Engineer: The target is the type II toxin-antitoxin system YafO family toxin from Escherichia coli: MNHFVSIGSPGKDPFLDEHGLFYARQLAALLNGDTEAGYLGRVALFERNSDATSEGIKHVHIRIAGKEEPWSSKVRRFERKSDNFLIYVTHWLYENYHQVLAIVSPDAHRRIDSILPDMIDYVARNFSPLTEEQLKALGDVGG

The starting nanobody, numbered sequentially, is: DVQLVESGGGLVQPGGSLRLSCAASESGRLIYNVAWYRQGPGEQRELVAVIFRLDTTTYADSVKGRFTISRDNAKNMVYLLMSNLRPEDTAVYYCNRGRSGPWGQGTQVTVSS

The two are predicted to dock like this:
């Protein structure tokens, strides 16, 4: 099954504006089975936030391109931990469609609880209600 | 992923009404986005109605104007009100938060004269 990734715009995010395409392409590669996405690490749910989990909002630990080296291929994905998150959503009904929402850096663990409410609201209004046809129209960074 | 439980099915005459219910099997797990599906004998499971977190709804063309999906957040319940039922609405009805499992046992609706 092919996975498609688009980039959302839930608010002002200079990191997302500058780096979003790079990380979205890394995410698309990871989801489609490419093991080399070296700037991406551990993928995790927001298990303590039921609203985020219900909407399908997740995060990926990332290394910052231009400041940090990518993880070695010898480091297993789930062992790649950082305090920088790429926030994304998987559509609750059409699970092969995903959207990048934010890059949280630095101090992602400390900051995430204050950021998630806006992401949840954005997703509920702009992503979750979309039909598959509308999801296809968002485009795909992996193309 | 939370298991959803369907209820409210039964035998009804054409033109009649039924209300189906969808509840989480475990309390405390809120259900926001829910789809109702149905599967007739020998048929593929088809999407019938969807309710989203902000109460936007969509319907299959075959049921528009006859079926209404709704939610009671206080009870954490989703309902499918089926009106003006026809024999072709006969099916097992399922509610789910996605296109894949886990599926419940479903609830049988039989529309027969």
């Amino acid at each position: 099954m092919n996975h498609f990734v688009s980039i959302g715009s839930p608010g002002k995010d200079p990191f997302l504006d500058e780096h979003g395409l790079f990380y979205a392409r890394q995410l698309a590669a990871l989801l489609n089975g490419d093991t080399e996405a070296g700037y991406l690490g551990r993928v995790a749910l927001f298990e303590r936030n039921s609203d985020a989990t219900s909407e399908g909002i997740k995060h990926v630990h990332i290394r910052i391109a231009g400041k940090e080296e990518p993880w070695s291929s010898k480091v297993r994905r789930f062992e790649r931990k950082s305090d920088n998150f790429l926030i994304y959503v998987t559509h609750w009904l059409y699970e092969n469609y995903h959207q990048v929402l934010a890059i949280v850096s630095p101090d992602a663990h400390r900051r995430i609880d204050s950021i998630l409410p806006d992401m949840i609201d954005y997703v509920a209004r702009n992503f979750s209600p979309l039909t598959e046809e509308q999801l296809k129209a968002l485009g795909d960074v992996g193309g | 992923d939370v298991q959803l439980v369907e209820s409210g099915g039964g035998l009804v005459q054409p033109g009649g009404s039924l209300r189906l219910s969808c509840a989480a099997s475990e309390s405390g797990r809120l259900i926001y986005n829910v789809a109702w599906y149905r599967q007739g004998p020998g048929e593929q499971r088809e999407l019938v109605a969807v309710i989203f977190r902000l109460d936007t709804t969509t319907y299959a063309d075959s049921v528009k104007g006859r079926f209404t999906i709704s939610r009671d957040n206080a009870k954490n319940m989703v309902y499918l009100l089926m009106s003006n039922l026809r024999p072709e609405d006969t099916a097992v009805y399922y509610c789910n938060r996605g296109r894949s499992g886990p599926w419940g046992q479903g609830t049988q609706v039989t529309v027969s004269s």

Analyst: Every structure and binding effect discussed here is computed, with nothing measured.

Engineer: The first mutant is V50E/S100L. The binder's V50, in CDR2, packs against target W92, while S100, in CDR3, grazes target E95. What happens?

Analyst: Predicted affinity decreases sharply, and no reliable pose emerges. Putting a charge against the tryptophan ring may be costly, though the edits cannot be separated. The starting design remains the incumbent.

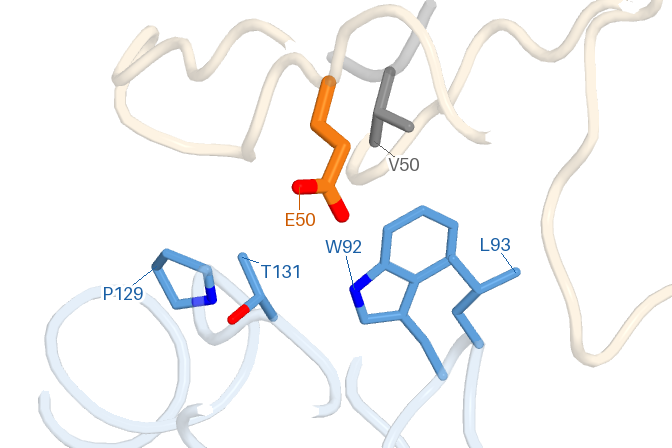
V50E near target W92, L93, P129 and T131, with the old side chain gray, the new one orange and target residues blue. The close-ups each come from a single predicted structure, whose polar contacts are dashed; a bond that most other predictions lack is treated as absent in the text.

Engineer: What about G101D? That CDR3 glycine has no stable contact with the target.

Analyst: Predicted affinity increases, making this the incumbent. D101 makes no stable contact either, and binder R99 stops packing on target L93, so the contacts don't explain the gain. Replacing a flexible glycine might steady the loop.

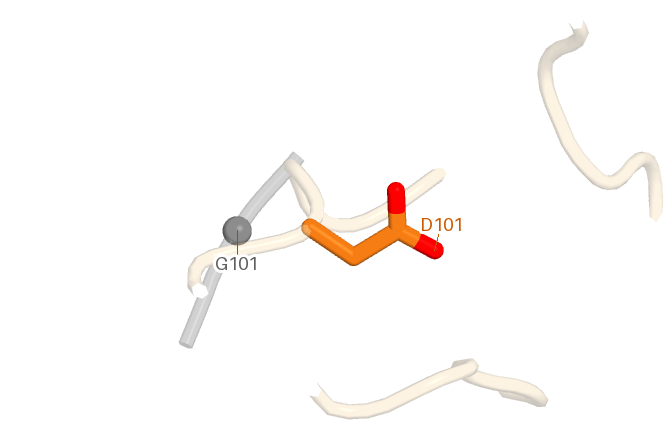
G101D, with the old binder laid onto the new pose and no target residue close enough to draw.

Engineer: Next is T56V/G98H. T56 in CDR2 has no steady partner, and G98 in CDR3 only brushes target W92 and E95.

Analyst: There is a large decrease in predicted affinity, so neither edit is kept. The complex cannot be modelled with confidence, and this pair alone doesn't reveal which edit is responsible.

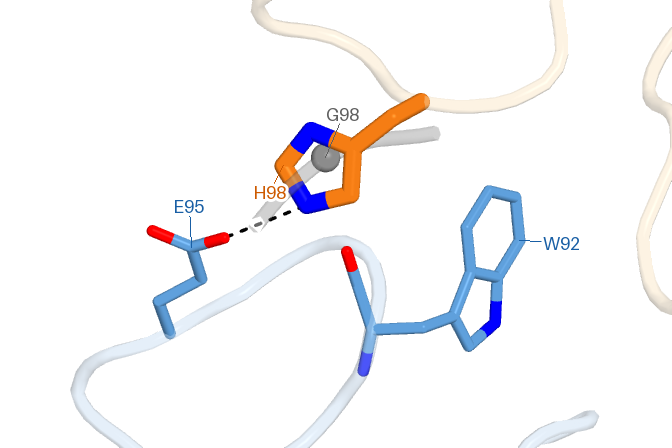
G98H beside target W92 and E95.

Engineer: And G98H alone, replacing that same glycine beside target W92 and E95?

Analyst: Predicted affinity again decreases steeply, and the incumbent stands. H98 packs on W92 and hydrogen-bonds to its backbone, but the binder's Y32, in CDR1, loses its packing on target D51. In this setting, accommodating the ring may disturb the fit elsewhere.

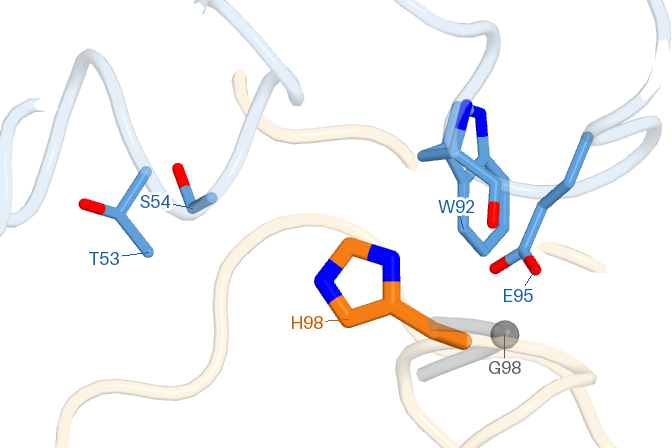
G98H with target T53, S54, W92 and E95.

Engineer: How does R97N/G98Q fare? Both CDR3 residues lightly touch target W92, and G98 also brushes E95.

Analyst: It is dropped after a large decrease in predicted affinity. With no dependable pose, I can't read new contacts. Removing a charge and enlarging its neighbor could reshape CDR3.

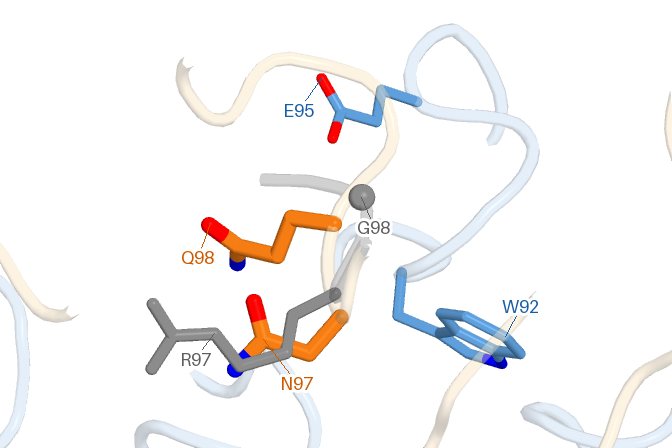
R97N/G98Q laid onto the earlier design's pose, near target W92 and E95.

Engineer: Consider L54M/S100D. L54 in CDR2 packs on target A124 and R125, in a helix. In the incumbent, S100 hydrogen-bonds to target E95 through both backbone and side chain.

Analyst: Predicted affinity decreases, so the incumbent stays. M54 keeps the leucine's partners, and binder R99 gains packing on E95, but D100 puts a negative charge near that glutamate. Trading hydrogen bonds for repulsion is the likelier cause, though it isn't isolated.

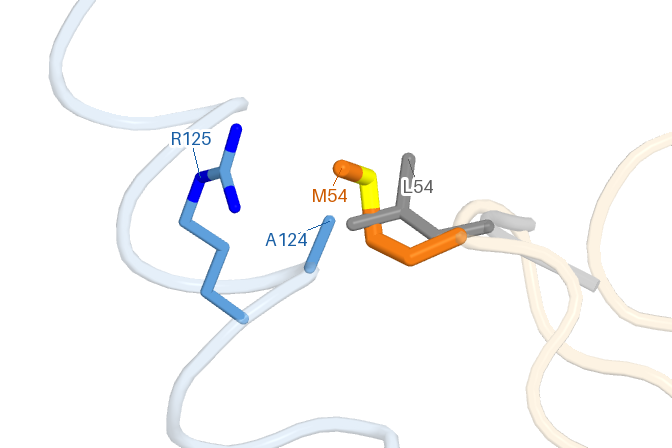
L54M against target A124 and R125.

Engineer: What of L54I/N96E? The leucine lies against target A124 and R125, and N96 in CDR3 just reaches target W92.

Analyst: This pair decreases predicted affinity greatly and is discarded. I54 only skims A124, while E96 remains at the fringe of W92. Isoleucine branches nearer the backbone and may fit the helix less well, but the added charge could matter too.

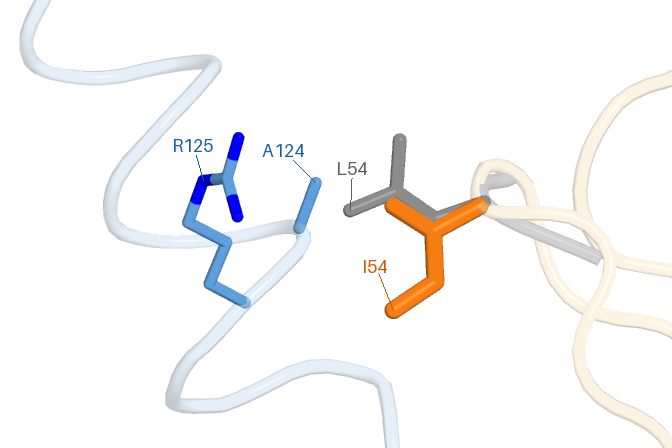
L54I beside target A124 and R125.

Engineer: Then V34S/L54R, changing that same leucine and a CDR1 valine in slight contact with target W92?

Analyst: Predicted affinity decreases heavily, leaving the incumbent in place. R54 forms a salt bridge with target D121 and packs on A124, but no longer on R125. S34 still only grazes W92. Binder Y37 gains packing on target L93, and binder R99 a backbone hydrogen bond with W92, while Y32 loses both its hydrogen bond and its packing with target D51. Those losses may outweigh the gains, or serine may weaken the nanobody's core.

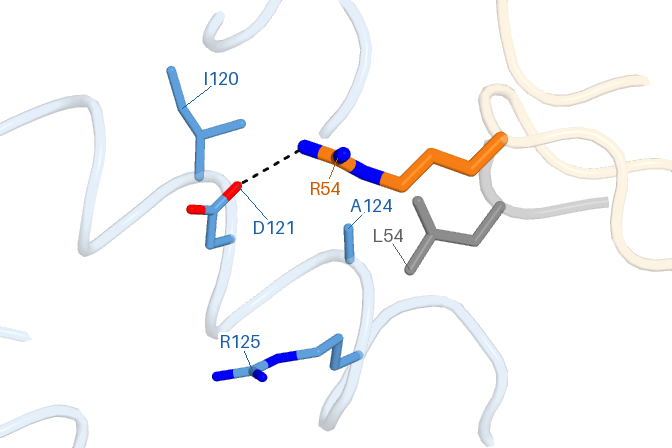
L54R among target I120, D121, A124 and R125.

Engineer: What does T56V do by itself, given that the threonine has no steady target contact?

Analyst: It brings a large decrease in predicted affinity and is not kept. V56 has no steady contact either, so the interface offers no explanation. Valine is similar in shape but lacks the hydroxyl, which may matter within CDR2.

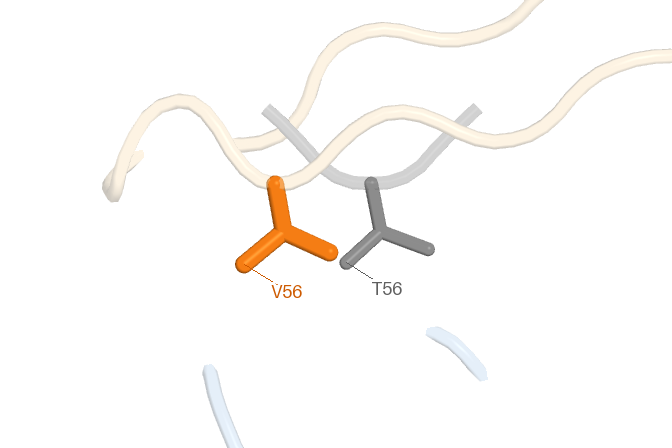
T56V, with no target residue close enough to draw.

Engineer: Now I31R/F52T. I31 in CDR1 has no lasting target contact, and F52 in CDR2 packs on the target's loop residues W92, S128 and P129.

Analyst: Predicted affinity increases, and both edits join G101D in the incumbent. R31 makes a salt bridge with target D51, while T52 retains only the P129 packing. Binder L47, in the framework, now packs on target L93, T56 packs on P129, and Y32 hydrogen-bonds to target S50. Binder R53 loses packing on target E55, and S100 its side-chain bond to E95. The new charge pair plausibly helps, and the smaller threonine may let the binder settle differently, but they share the credit.

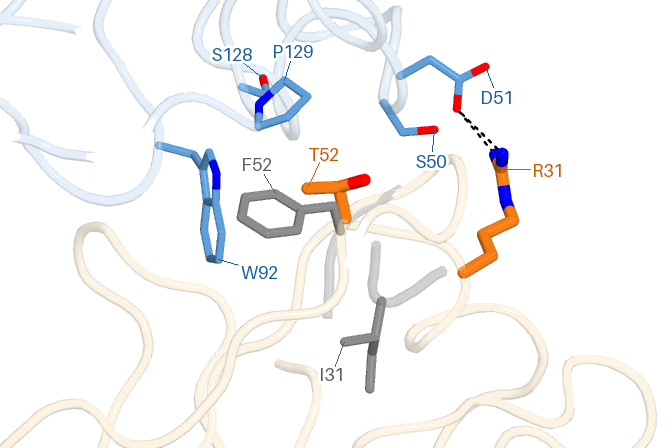
I31R/F52T with target S50, D51, W92, S128 and P129.

Engineer: And V34P/T52S? The binder's V34 grazes target W92, and T52 rests on P129.

Analyst: A steep decrease in predicted affinity rules it out, and the pose is uncertain. Proline may distort the strand by removing a backbone hydrogen-bond donor, while serine lacks a methyl group that could help with packing.

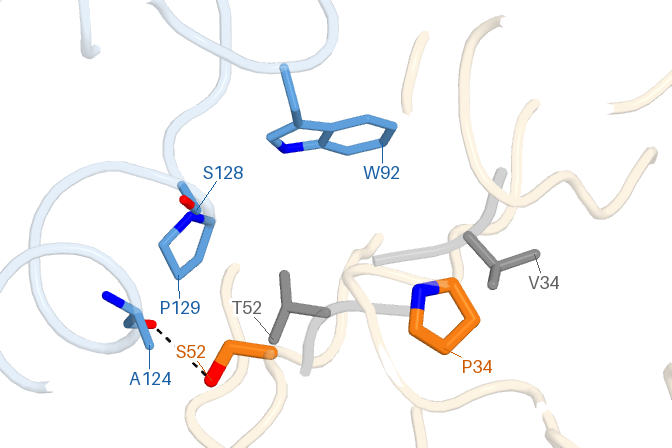
V34P/T52S near target W92, A124, S128 and P129.

Engineer: Take N33E/L54G. N33 in CDR1 hydrogen-bonds to target E55 and packs on W92, while L54 covers A124 and R125.

Analyst: Predicted affinity decreases drastically, so the incumbent holds. No trustworthy pose remains. A glutamate would probably repel E55, and glycine has no side chain to lay against the helix, so either edit could contribute.

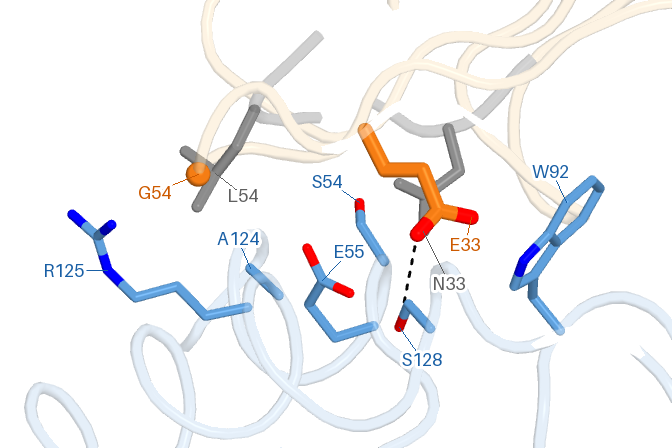
N33E/L54G with target S54, E55, W92, A124, R125 and S128.

Engineer: What about G98H on the present incumbent, where the glycine still brushes target W92 and E95?

Analyst: Predicted affinity is essentially unchanged, and the glycine stays. H98 packs on target S54 and W92 and hydrogen-bonds to the S54 backbone. Binder R99 gains a hydrogen bond to the backbone of target L93, but loses packing on W92 and E95 and its backbone bond to E95. These changes may cancel. Since G98H was costly before I31R/F52T, its effect seems to depend on the surrounding residues.

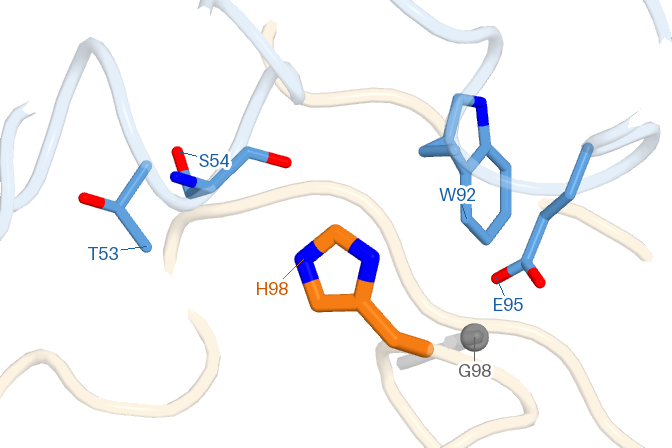
G98H alongside target T53, S54, W92 and E95.

Engineer: How about R53W? This CDR2 arginine packs on target D51 and forms a salt bridge with it.

Analyst: There is no clear change in predicted affinity, so the arginine is retained. W53 hydrogen-bonds to target E55 and packs on A124, while binder Y32 loses its bond to S50 and its packing on S54. The indole, both a donor and a broad nonpolar surface, apparently makes up for the losses.

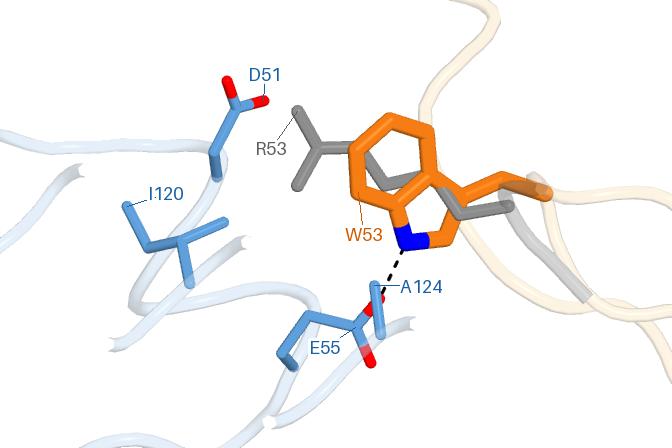
R53W among target D51, E55, I120 and A124.

Engineer: Next comes T56Y/T58N, both in CDR2. T56 now packs on target P129, and T58 lightly touches target T131.

Analyst: Predicted affinity increases, and this mutant becomes the incumbent. Y56 packs on both R125 and P129 of the target, and N58 hydrogen-bonds to the P129 backbone. Binder R53 regains packing on E55, while Y32 loses its bond to S50. An aromatic ring suits proline and arginine surfaces, and an amide suits exposed backbone, so both edits may help.

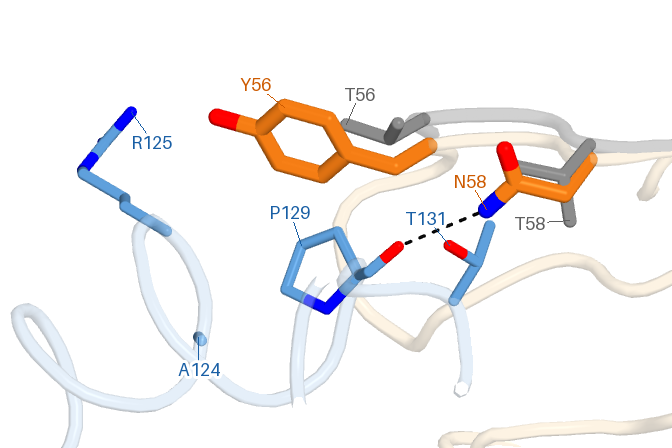
T56Y/T58N against target A124, R125, P129 and T131.

Engineer: And T52N/R53Y? The binder's T52 packs on target P129, while R53 packs against and forms salt bridges with D51 and E55.

Analyst: Predicted affinity decreases by a wide margin, and neither edit is carried forward. N52 hydrogen-bonds to target S128 and the A124 backbone, and Y53 packs on E55, I120 and A124. Binder A35 gains packing on L93 and Y56 a hydrogen bond to R125, but L54 no longer packs on R125. The lost salt bridges and P129 packing may outweigh all this. Tryptophan was tolerated at 53 in the previous incumbent, so losing arginine need not be the whole reason.

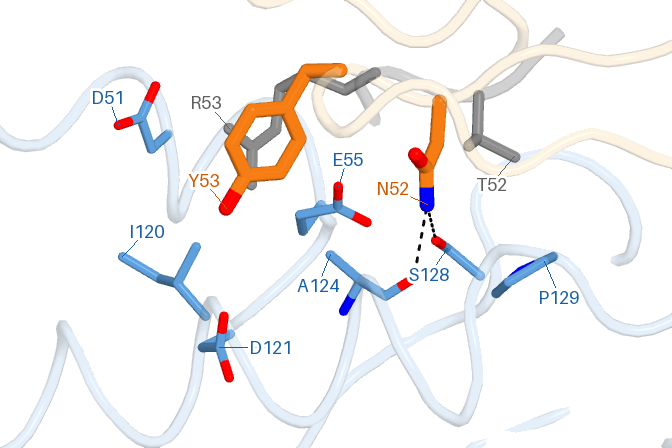
T52N/R53Y with target D51, E55, I120, D121, A124, S128 and P129.

Engineer: Which design is best overall?

Analyst: The one carrying I31R/F52T/T56Y/T58N/G101D. Its predicted affinity is far above the start's, and its interface is modelled with confidence: DVQLVESGGGLVQPGGSLRLSCAASESGRLRYNVAWYRQGPGEQRELVAVITRLDYTNYADSVKGRFTISRDNAKNMVYLLMSNLRPEDTAVYYCNRGRSDPWGQGTQVTVSS

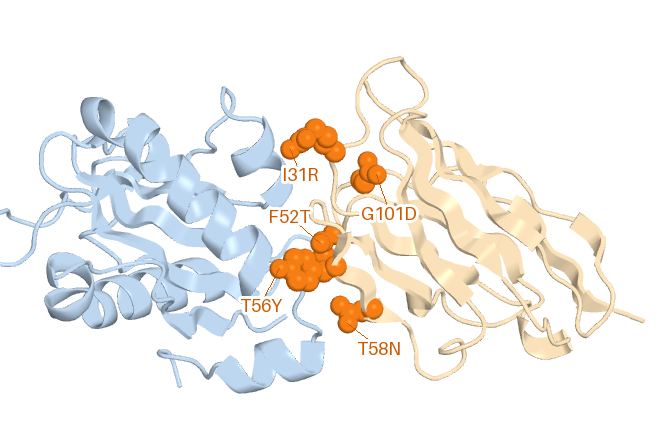
The whole final complex, with the target pale blue, the binder pale orange and side chains that differ from the start as orange spheres.

Engineer: What does this target want from a binder?

Analyst: The predictions favor positive charges and hydrogen-bond donors facing its acidic residues. Binder R31 and R53 pair with target D51, R53 and N33 engage E55, and R99 pairs with E95. Tryptophan is a tolerated alternative at 53, at least before T56Y/T58N.

They also favor uncharged packing elsewhere: binder N33, A35 and V50 around target W92, L47 on L93, Y32 on S54, and leucine at 54 against A124 and R125. Around target P129, the favored combination is a compact threonine at 52, an aromatic at 56 and an amide at 58. Aspartate at binder 101 is preferred to glycine without contacting the target.

The predictions argue against valine at binder 56 and show no benefit from enlarging G98. On the weaker evidence of paired edits, they discourage acids at binder 33, 50 and 100, and replacing V34 or L54. New contacts alone are a poor guide, because several mutants gain them while predicted affinity decreases.